# Editing an antibody Fv against a sigma-70 family RNA polymerase sigma factor

Target, from Actinoplanes italicus (possibly a single domain): MPDVRVDSVDGPVTQRAAMLSALSALTSRQRAVIVLRFFCDLSVEQAAVELNCTAGTVKSQTSKALQAMRTAMTGEEAEVHRG

Starting Fv: VH: QVQLQESGAELVRPGASVKLSCKASGYTSTDYFFNWVKQRPGQGLEWIGNITLSTGKTNYNQKFKDKATLTVDKSSNTAYIQLSSPTSEDSAVYYCTRPSEDIEYWGQGTTLTVSA VL: DIQLTQSPALMSASPGEKVTMTCSASSSDVDIYWYQQKPRSSPKPWIYLASNLASGVPARFSGSGSGTSYSLTISSMEAEDAATYYCQQNFLRGTTFGGGTKLELK

The two are predicted to dock like this:
Amino acid sequence: MPDVRVDSVDGPVTQRAAMLSALSALTSRQRAVIVLRFFCDLSVEQAAVELNCTAGTVKSQTSKALQAMRTAMTGEEAEVHRG
Amino acid sequence: QVQLQESGAELVRPGASVKLSCKASGYTSTDYFFNWVKQRPGQGLEWIGNITLSTGKTNYNQKFKDKATLTVDKSSNTAYIQLSSPTSEDSAVYYCTRPSEDIEYWGQGTTLTVSA
Amino acid sequence: DIQLTQSPALMSASPGEKVTMTCSASSSDVDIYWYQQKPRSSPKPWIYLASNLASGVPARFSGSGSGTSYSLTISSMEAEDAATYYCQQNFLRGTTFGGGTKLELK
Repeated sequence: MPDVRVDSVDGPVTQRAAMLSALSALTSRQRAVIVLRFFCDLSVEQAAVELNCTAGTVKSQTSKALQAMRTAMTGEEAEVHRG
Repeated sequence: QVQLQESGAELVRPGASVKLSCKASGYTSTDYFFNWVKQRPGQGLEWIGNITLSTGKTNYNQKFKDKATLTVDKSSNTAYIQLSSPTSEDSAVYYCTRPSEDIEYWGQGTTLTVSA
Repeated sequence: DIQLTQSPALMSASPGEKVTMTCSASSSDVDIYWYQQKPRSSPKPWIYLASNLASGVPARFSGSGSGTSYSLTISSMEAEDAATYYCQQNFLRGTTFGGGTKLELK
């Protein structure tokens, strides 16, 4: 990405580190869903075929994974602010 | 109306190759894989493996890797399971399943009897 | 490599009794499905994603649980509920079934 103005203490490097840490908090099963859905841009149905499960399971695991990532990223940001 | 029609009951001698089929109909083509499940008389359900219709890619339960071979015919929406060198332990009902949306649909099952 | 353990293996209930059976998973990252099977019939989808009743399932059935512990409950036993119930997970290129709970009418 082109250079952007950094307006906060949490620069791009800190956010990337938090996201990478959040990804490592996922189980390998949850990470597979996130990778297929958002890094490979597969639909729910395409991911279900790739993972050999129902579309409902893909939706459920995606929701659980995103919540776990959100919690881990919030925890990382709180830790940085205290530190 | 989603349906999985499995082939009829089979009686075979030990060692005689056998191939069972499962034809899917009524799907909107959003689901691309079949599972095969074994159930011996009075026993629970055992997953054998699955096969993706569009690619033919398979995943097998390690227990069945040397017993079962899964194939598909994409043009007829039909999945097959071939059992090598059947023994009396292979006598069972064989189910095919295919997921759709939130649940898996099940075929009626094919009874295989391997006689002495 | 998920293992599912169902308890009890066998149980009986009289009409009107509350029935509860359990499914324990070896990992907390599962989505649990339940099936009902009667003799000489294929398993029927019964509960999906732990708590949602499949189409046509009577309201006296419910599913609950999270993490590694799940249950199927019948609020008031009826004769037609006598069957074997299996739990299942089908995530990440494989399927695992529990050993089943056989529910008999007493």

The target site centres on a loop, Asn52 to Thr54, flanked by helical stretches bearing Ala48 to Leu51 and Ala55 to Lys64. Another helix contributes Arg29, Ala32 and Val33. Numbering is sequential along each chain, and residues without a heavy-chain or light-chain label belong to the target.

All structures and outcomes here are predicted by a model, not measured in experiments. Each trial is compared with the parent, the best design up to that point.

## Trial 1: leucine in place of heavy-chain Phe33

Heavy-chain Phe33, in CDR-H1, rests against Val49, Asn52 and Cys53. Leucine here is predicted to impair binding, and the parent stays. The variant has no reliable pose, but a branched side chain may cover this surface less well than a flat ring.

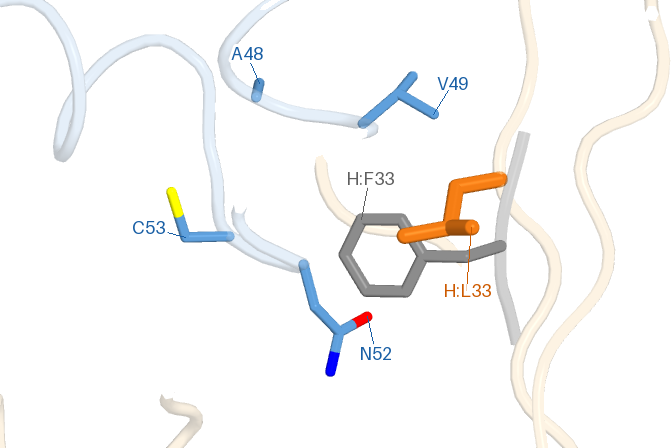
Leucine in place of heavy-chain Phe33 near Val49, Asn52 and Cys53, with the old side chain gray, the new one orange and target residues blue. In every panel, a dashed line is a polar contact in that particular model; the description keeps to bonds found in a majority of the models.

## Trial 2: tryptophan in place of heavy-chain Phe33, leucine in place of heavy-chain Thr52

Beside the same ring, heavy-chain Thr52 in CDR-H2 only grazes Val49 and Asn52. Predicted binding is essentially unchanged, so neither edit is kept. Both new residues contact Val49, the tryptophan hydrogen-bonding to its backbone but leaving Cys53. Asn52 trades its hydrogen bond with heavy-chain Asn59 for others, and the gains and losses may cancel.

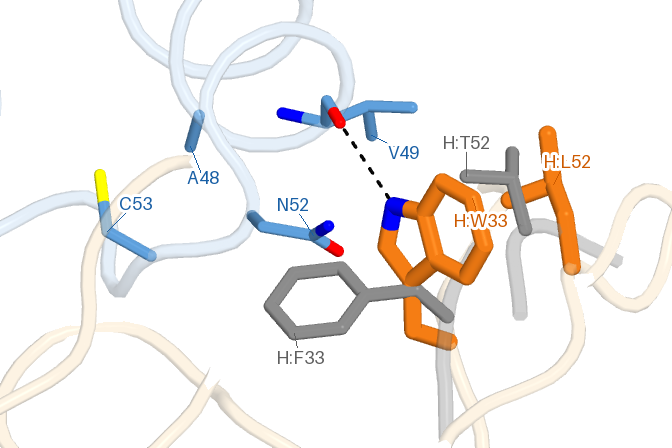
Tryptophan in place of heavy-chain Phe33 and leucine in place of heavy-chain Thr52, near Val49, Asn52 and Cys53.

## Trial 3: tyrosine in place of light-chain Asp31

Light-chain Asp31, in CDR-L1, hydrogen-bonds to Ser60 and Gln61 and forms a salt bridge with Lys64. The edit is predicted to impair binding severely and is dropped. No dependable pose emerges; a bulky, neutral ring probably cannot replace a compact carboxylate among these polar groups.

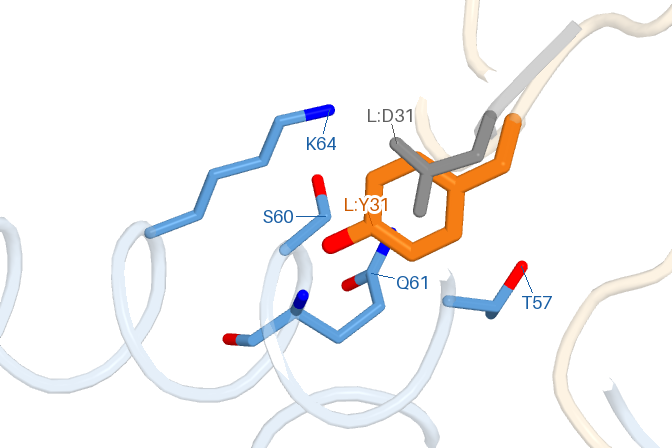
Tyrosine in place of light-chain Asp31, overlaid on the parent's pose near Ser60, Gln61 and Lys64.

## Trial 4: phenylalanine in place of light-chain Leu49

Light-chain Leu49, in CDR-L2, lies against Gly56. Phenylalanine is predicted to impair binding greatly, and leucine stays. The model cannot place this variant with confidence. Glycine allows close approach to a helix, perhaps leaving no room for a rigid ring.

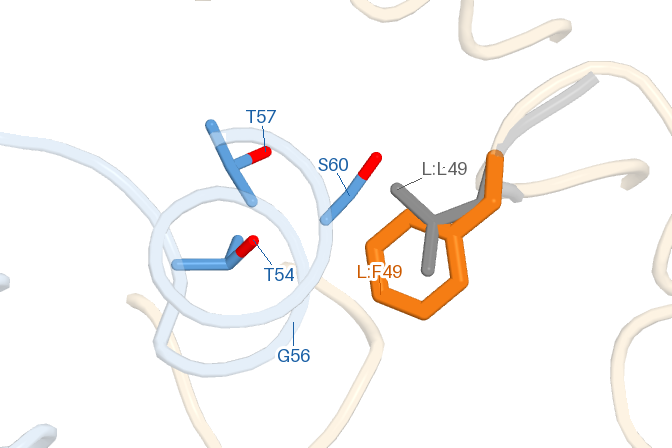
Phenylalanine in place of light-chain Leu49, overlaid on the parent's pose near Gly56, Thr57 and Ser60.

## Trial 5: glycine in place of heavy-chain Glu101

Heavy-chain Glu101, in CDR-H3, hydrogen-bonds through its backbone to the backbones of Ala55 and Gly56. Glycine is predicted to improve binding and enters the parent. The same bonds persist, so contacts do not explain the gain. Glycine may let the loop settle more comfortably against the start of the helix.

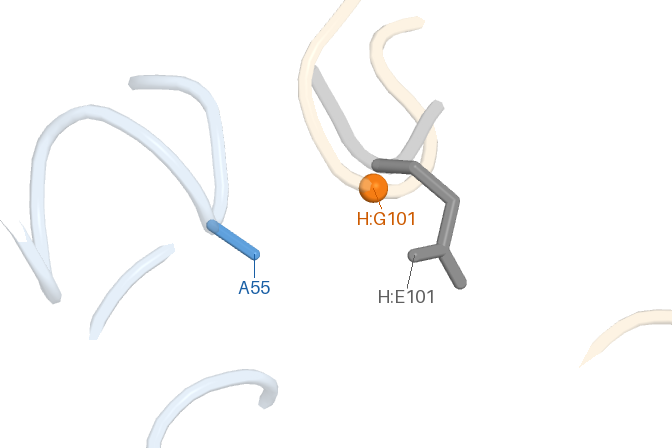
Glycine in place of heavy-chain Glu101, near Ala55.

## Trial 6: aspartate in place of heavy-chain Asn59, tryptophan in place of heavy-chain Asp102, isoleucine in place of light-chain Leu92

Heavy-chain Asn59 hydrogen-bonds to Asn52, heavy-chain Asp102 pairs with Lys59, and light-chain Leu92 touches Arg29. Together the edits are predicted to impair binding, and none is retained. The aspartate scarcely reaches Asn52, the tryptophan lies on Gly56 and Lys59, and the isoleucine meets Leu51 with packing and a backbone hydrogen bond. Light-chain Tyr33 also loses contacts with Thr54 and Thr57. The lost polar bonds may outweigh the new packing.

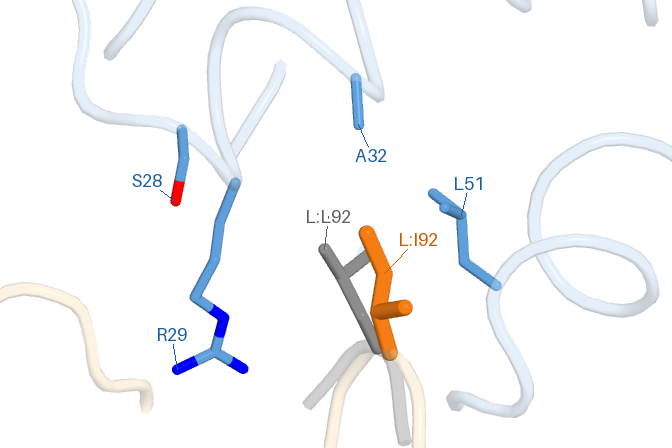
Isoleucine in place of light-chain Leu92, near Arg29, Ala32 and Leu51.

## Trial 7: serine in place of light-chain Asp31

The aspartate again engages Ser60, Gln61 and Lys64. Serine is predicted to impair binding and is set aside. It holds only Gln61, and light-chain Tyr33 loses its bond to the Thr57 backbone. Since small and large neutral residues both fall short, the negative charge probably matters.

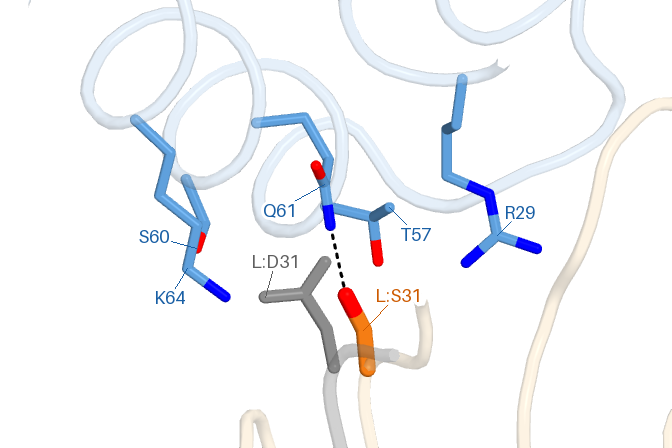
Serine in place of light-chain Asp31, near Ser60, Gln61 and Lys64.

## Trial 8: tryptophan in place of heavy-chain Tyr32, leucine in place of heavy-chain Phe33, tyrosine in place of light-chain Leu92

Heavy-chain Tyr32 brushes Val49, heavy-chain Phe33 covers Val49, Asn52 and Cys53, and light-chain Leu92 touches Arg29. This combination is predicted to impair binding, leaving the parent as it is. The tryptophan finds no stable contact and the leucine misses Cys53. The tyrosine's backbone bonds to Leu51, and heavy-chain Lys57 gains a salt bridge with Glu50. Given trial 1, the leucine plausibly contributes to the setback.

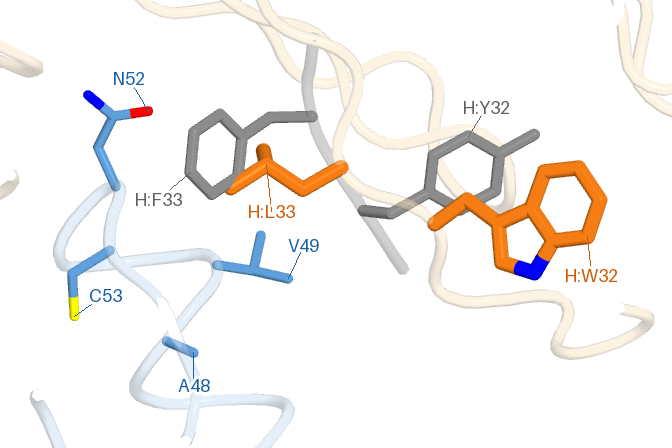
Leucine in place of heavy-chain Phe33 and tryptophan in place of heavy-chain Tyr32, near Val49, Asn52 and Cys53.

## Trial 9: tyrosine in place of heavy-chain Thr52, valine in place of heavy-chain Gly101, glutamate in place of light-chain Phe91

Heavy-chain Thr52 skims Val49 and Asn52, heavy-chain Gly101 bonds to Ala55 and Gly56, and light-chain Phe91, in CDR-L3, leans on Arg29. The set is predicted to impair binding sharply and is discarded. No trustworthy pose results. Valine could strain the backbone bonds, or glutamate could bury a charge near nonpolar residues, but these possibilities cannot be separated.

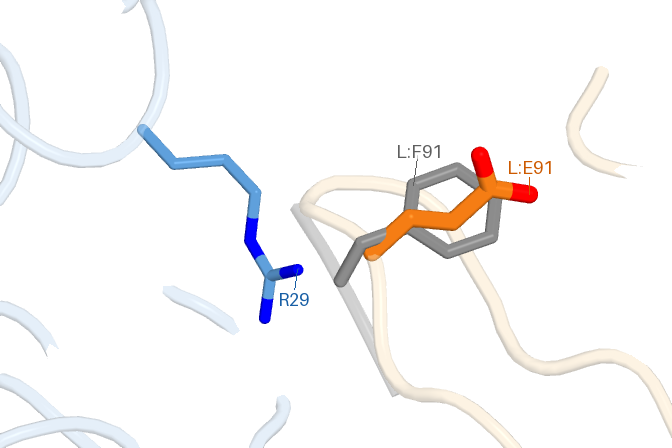
Glutamate in place of light-chain Phe91, overlaid on the parent's pose near Arg29.

## Trial 10: tyrosine in place of heavy-chain Phe33, serine in place of light-chain Leu92

The phenylalanine spans Val49, Asn52 and Cys53, while the leucine contacts Arg29. This pair is predicted to improve binding, and both edits carry forward. The tyrosine keeps a ring on Asn52 and Cys53, and the serine's backbone bonds to that of Leu51. That bond also appears in trials 6 and 8, so it does not guarantee a gain. A hydroxyl-bearing ring may suit the polar loop, though neither edit is tested alone.

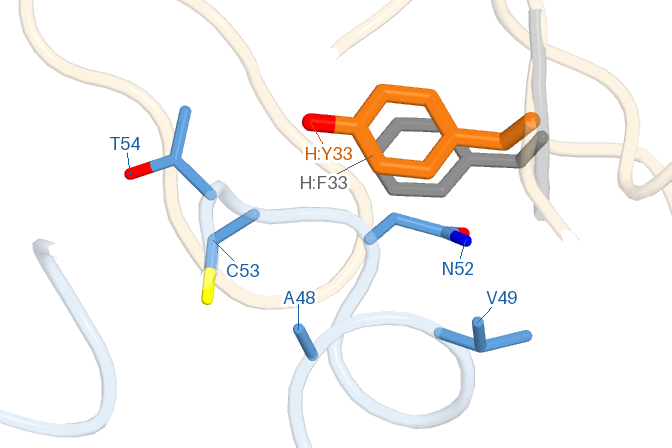
Tyrosine in place of heavy-chain Phe33, near Val49, Asn52 and Cys53.

## Trial 11: valine in place of heavy-chain Glu104

Heavy-chain Glu104, in CDR-H3, has only marginal contact with Thr54. Valine is predicted to impair binding, so glutamate remains. The new residue is equally peripheral, and heavy-chain Pro99 even gains packing on Thr54. The contacts leave this result unexplained.

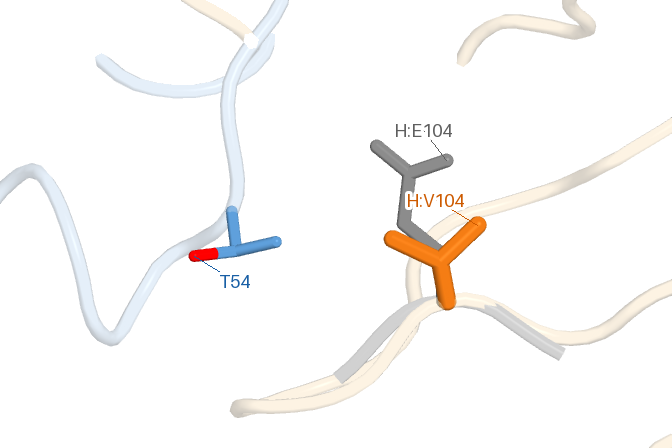
Valine in place of heavy-chain Glu104, near Thr54.

## Trial 12: alanine in place of light-chain Val30, lysine in place of light-chain Leu49, valine in place of light-chain Phe91

Light-chain Val30 grazes Arg29, Gln61 and Lys64, and light-chain Leu49 sits on Gly56. Light-chain Phe91 now nestles among Arg29, Ala32, Val33, Leu51, Cys53 and Thr57. These edits are predicted to impair binding severely and are all dropped. The pose becomes uncertain. Valine may underfill the largely nonpolar pocket, and lysine may clash in charge with nearby Lys59.

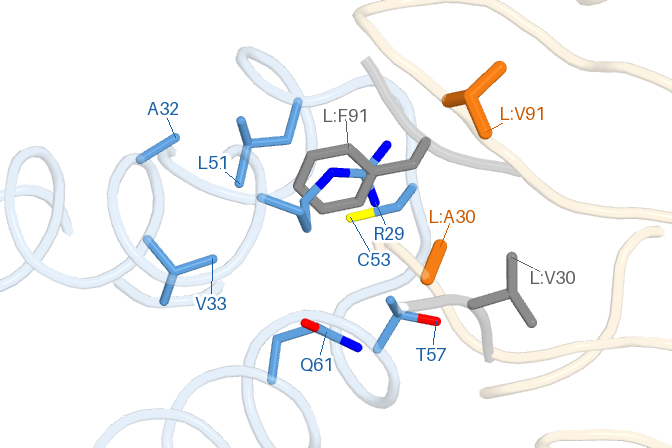
Valine in place of light-chain Phe91 and alanine in place of light-chain Val30, near Arg29, Val33, Leu51 and Gln61.

## Trial 13: threonine in place of light-chain Ala50, methionine in place of light-chain Asn90, aspartate in place of light-chain Arg93

Light-chain Ala50 has no lasting target contact, light-chain Asn90 touches Cys53, and light-chain Arg93 skirts Leu51 and Asn52. Jointly the edits are predicted to improve binding, and all join the parent. The methionine reaches both Cys53 and Thr54, and light-chain Ser92 gains packing on Leu51, while the threonine and aspartate make no steady contact. Fuller coverage of the loop may help, but no edit can be credited individually.

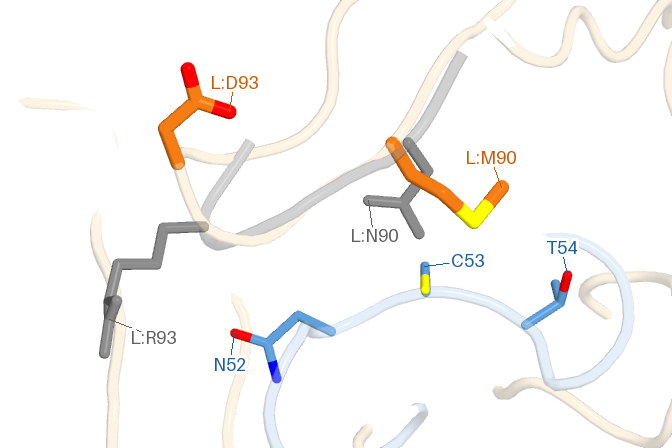
Methionine in place of light-chain Asn90 and aspartate in place of light-chain Arg93, near Asn52, Cys53 and Thr54.

## Trial 14: glutamate in place of heavy-chain Asp31, tyrosine in place of heavy-chain Asp102, threonine in place of light-chain Asp31

Heavy-chain Asp31 rests on Val49, and heavy-chain Asp102 now only brushes Thr54, Gly56 and Lys59. Light-chain Asp31 engages Thr57, Ser60, Gln61 and Lys64. The variant is predicted to impair binding greatly and is not adopted. It lacks a reliable pose. Trials 3 and 7 make loss of the light-chain carboxylate a likely contributor.

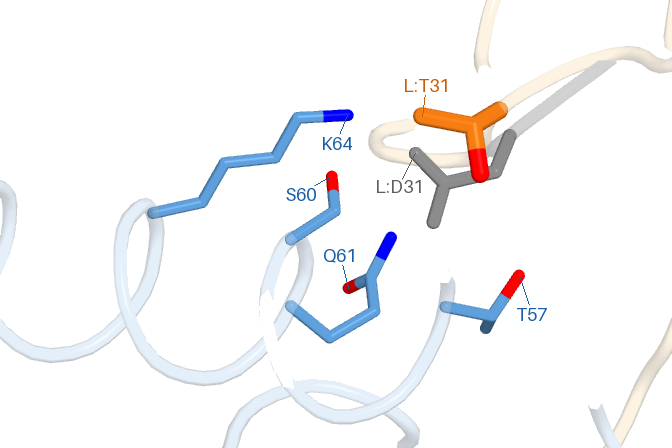
Threonine in place of light-chain Asp31, overlaid on the parent's pose near Thr57, Ser60, Gln61 and Lys64.

## Trial 15: serine in place of heavy-chain Asp31, threonine in place of heavy-chain Ile103

Heavy-chain Asp31 contacts Val49, and heavy-chain Ile103 just reaches Thr54. The two edits are predicted to impair binding, and the parent stands. Serine largely withdraws from Val49, while threonine stays marginal. Heavy-chain Asn59 loses its bond to Asn52 and light-chain packing on Thr54 and Thr57 thins, suggesting a shift across the interface.

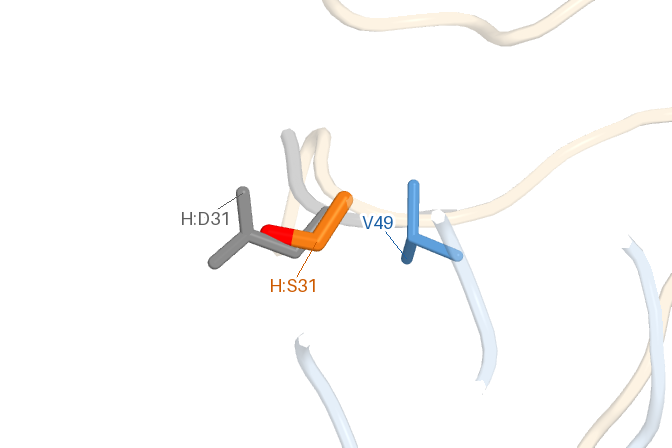
Serine in place of heavy-chain Asp31, near Val49.

## The final design

The best design comes from trial 13: VH: QVQLQESGAELVRPGASVKLSCKASGYTSTDYYFNWVKQRPGQGLEWIGNITLSTGKTNYNQKFKDKATLTVDKSSNTAYIQLSSPTSEDSAVYYCTRPSGDIEYWGQGTTLTVSA VL: DIQLTQSPALMSASPGEKVTMTCSASSSDVDIYWYQQKPRSSPKPWIYLTSNLASGVPARFSGSGSGTSYSLTISSMEAEDAATYYCQQMFSDGTTFGGGTKLELK

It carries heavy-chain Tyr33 and Gly101 with light-chain Thr50, Met90, Ser92 and Asp93. It is predicted to bind far better than the starting Fv, and its interface is modelled with confidence.

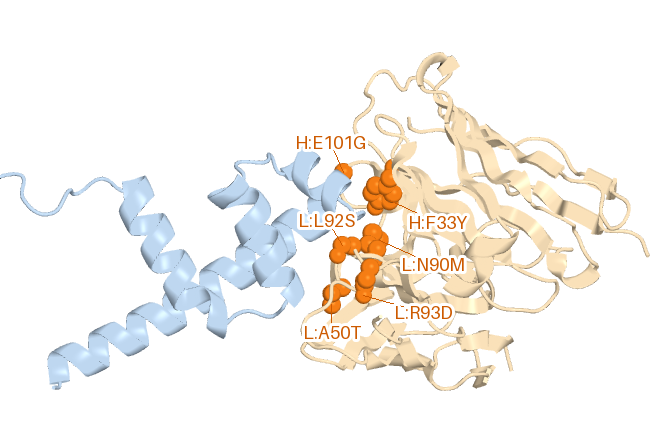
The final complex, with the target pale blue, the binder pale orange and side chains that differ from the start as orange spheres.

## What the target wants from a binder

The predictions favor a carboxylate at light-chain position 31, facing Ser60, Gln61 and Lys64, and leucine at light-chain position 49 over Gly56. Glycine is preferred at heavy-chain position 101, where the backbone meets Ala55 and Gly56.

The Asn52 to Thr54 loop appears to suit a ring at heavy-chain position 33, where the final tyrosine also hydrogen-bonds to the loop backbone. Heavy-chain Asn50 and Asn59 and light-chain Tyr33 supply further hydrogen bonds. Light-chain Phe91 fills the pocket by Val33 and Leu51, flanked by Met90 and Ser92, though support for these choices comes only from combined edits.

The predictions disfavor neutral residues at light-chain position 31, phenylalanine at light-chain position 49, leucine at heavy-chain position 33 and valine at heavy-chain position 104. More tentatively, they argue against small or charged replacements for light-chain Phe91 and against trading polar bonds for bulk.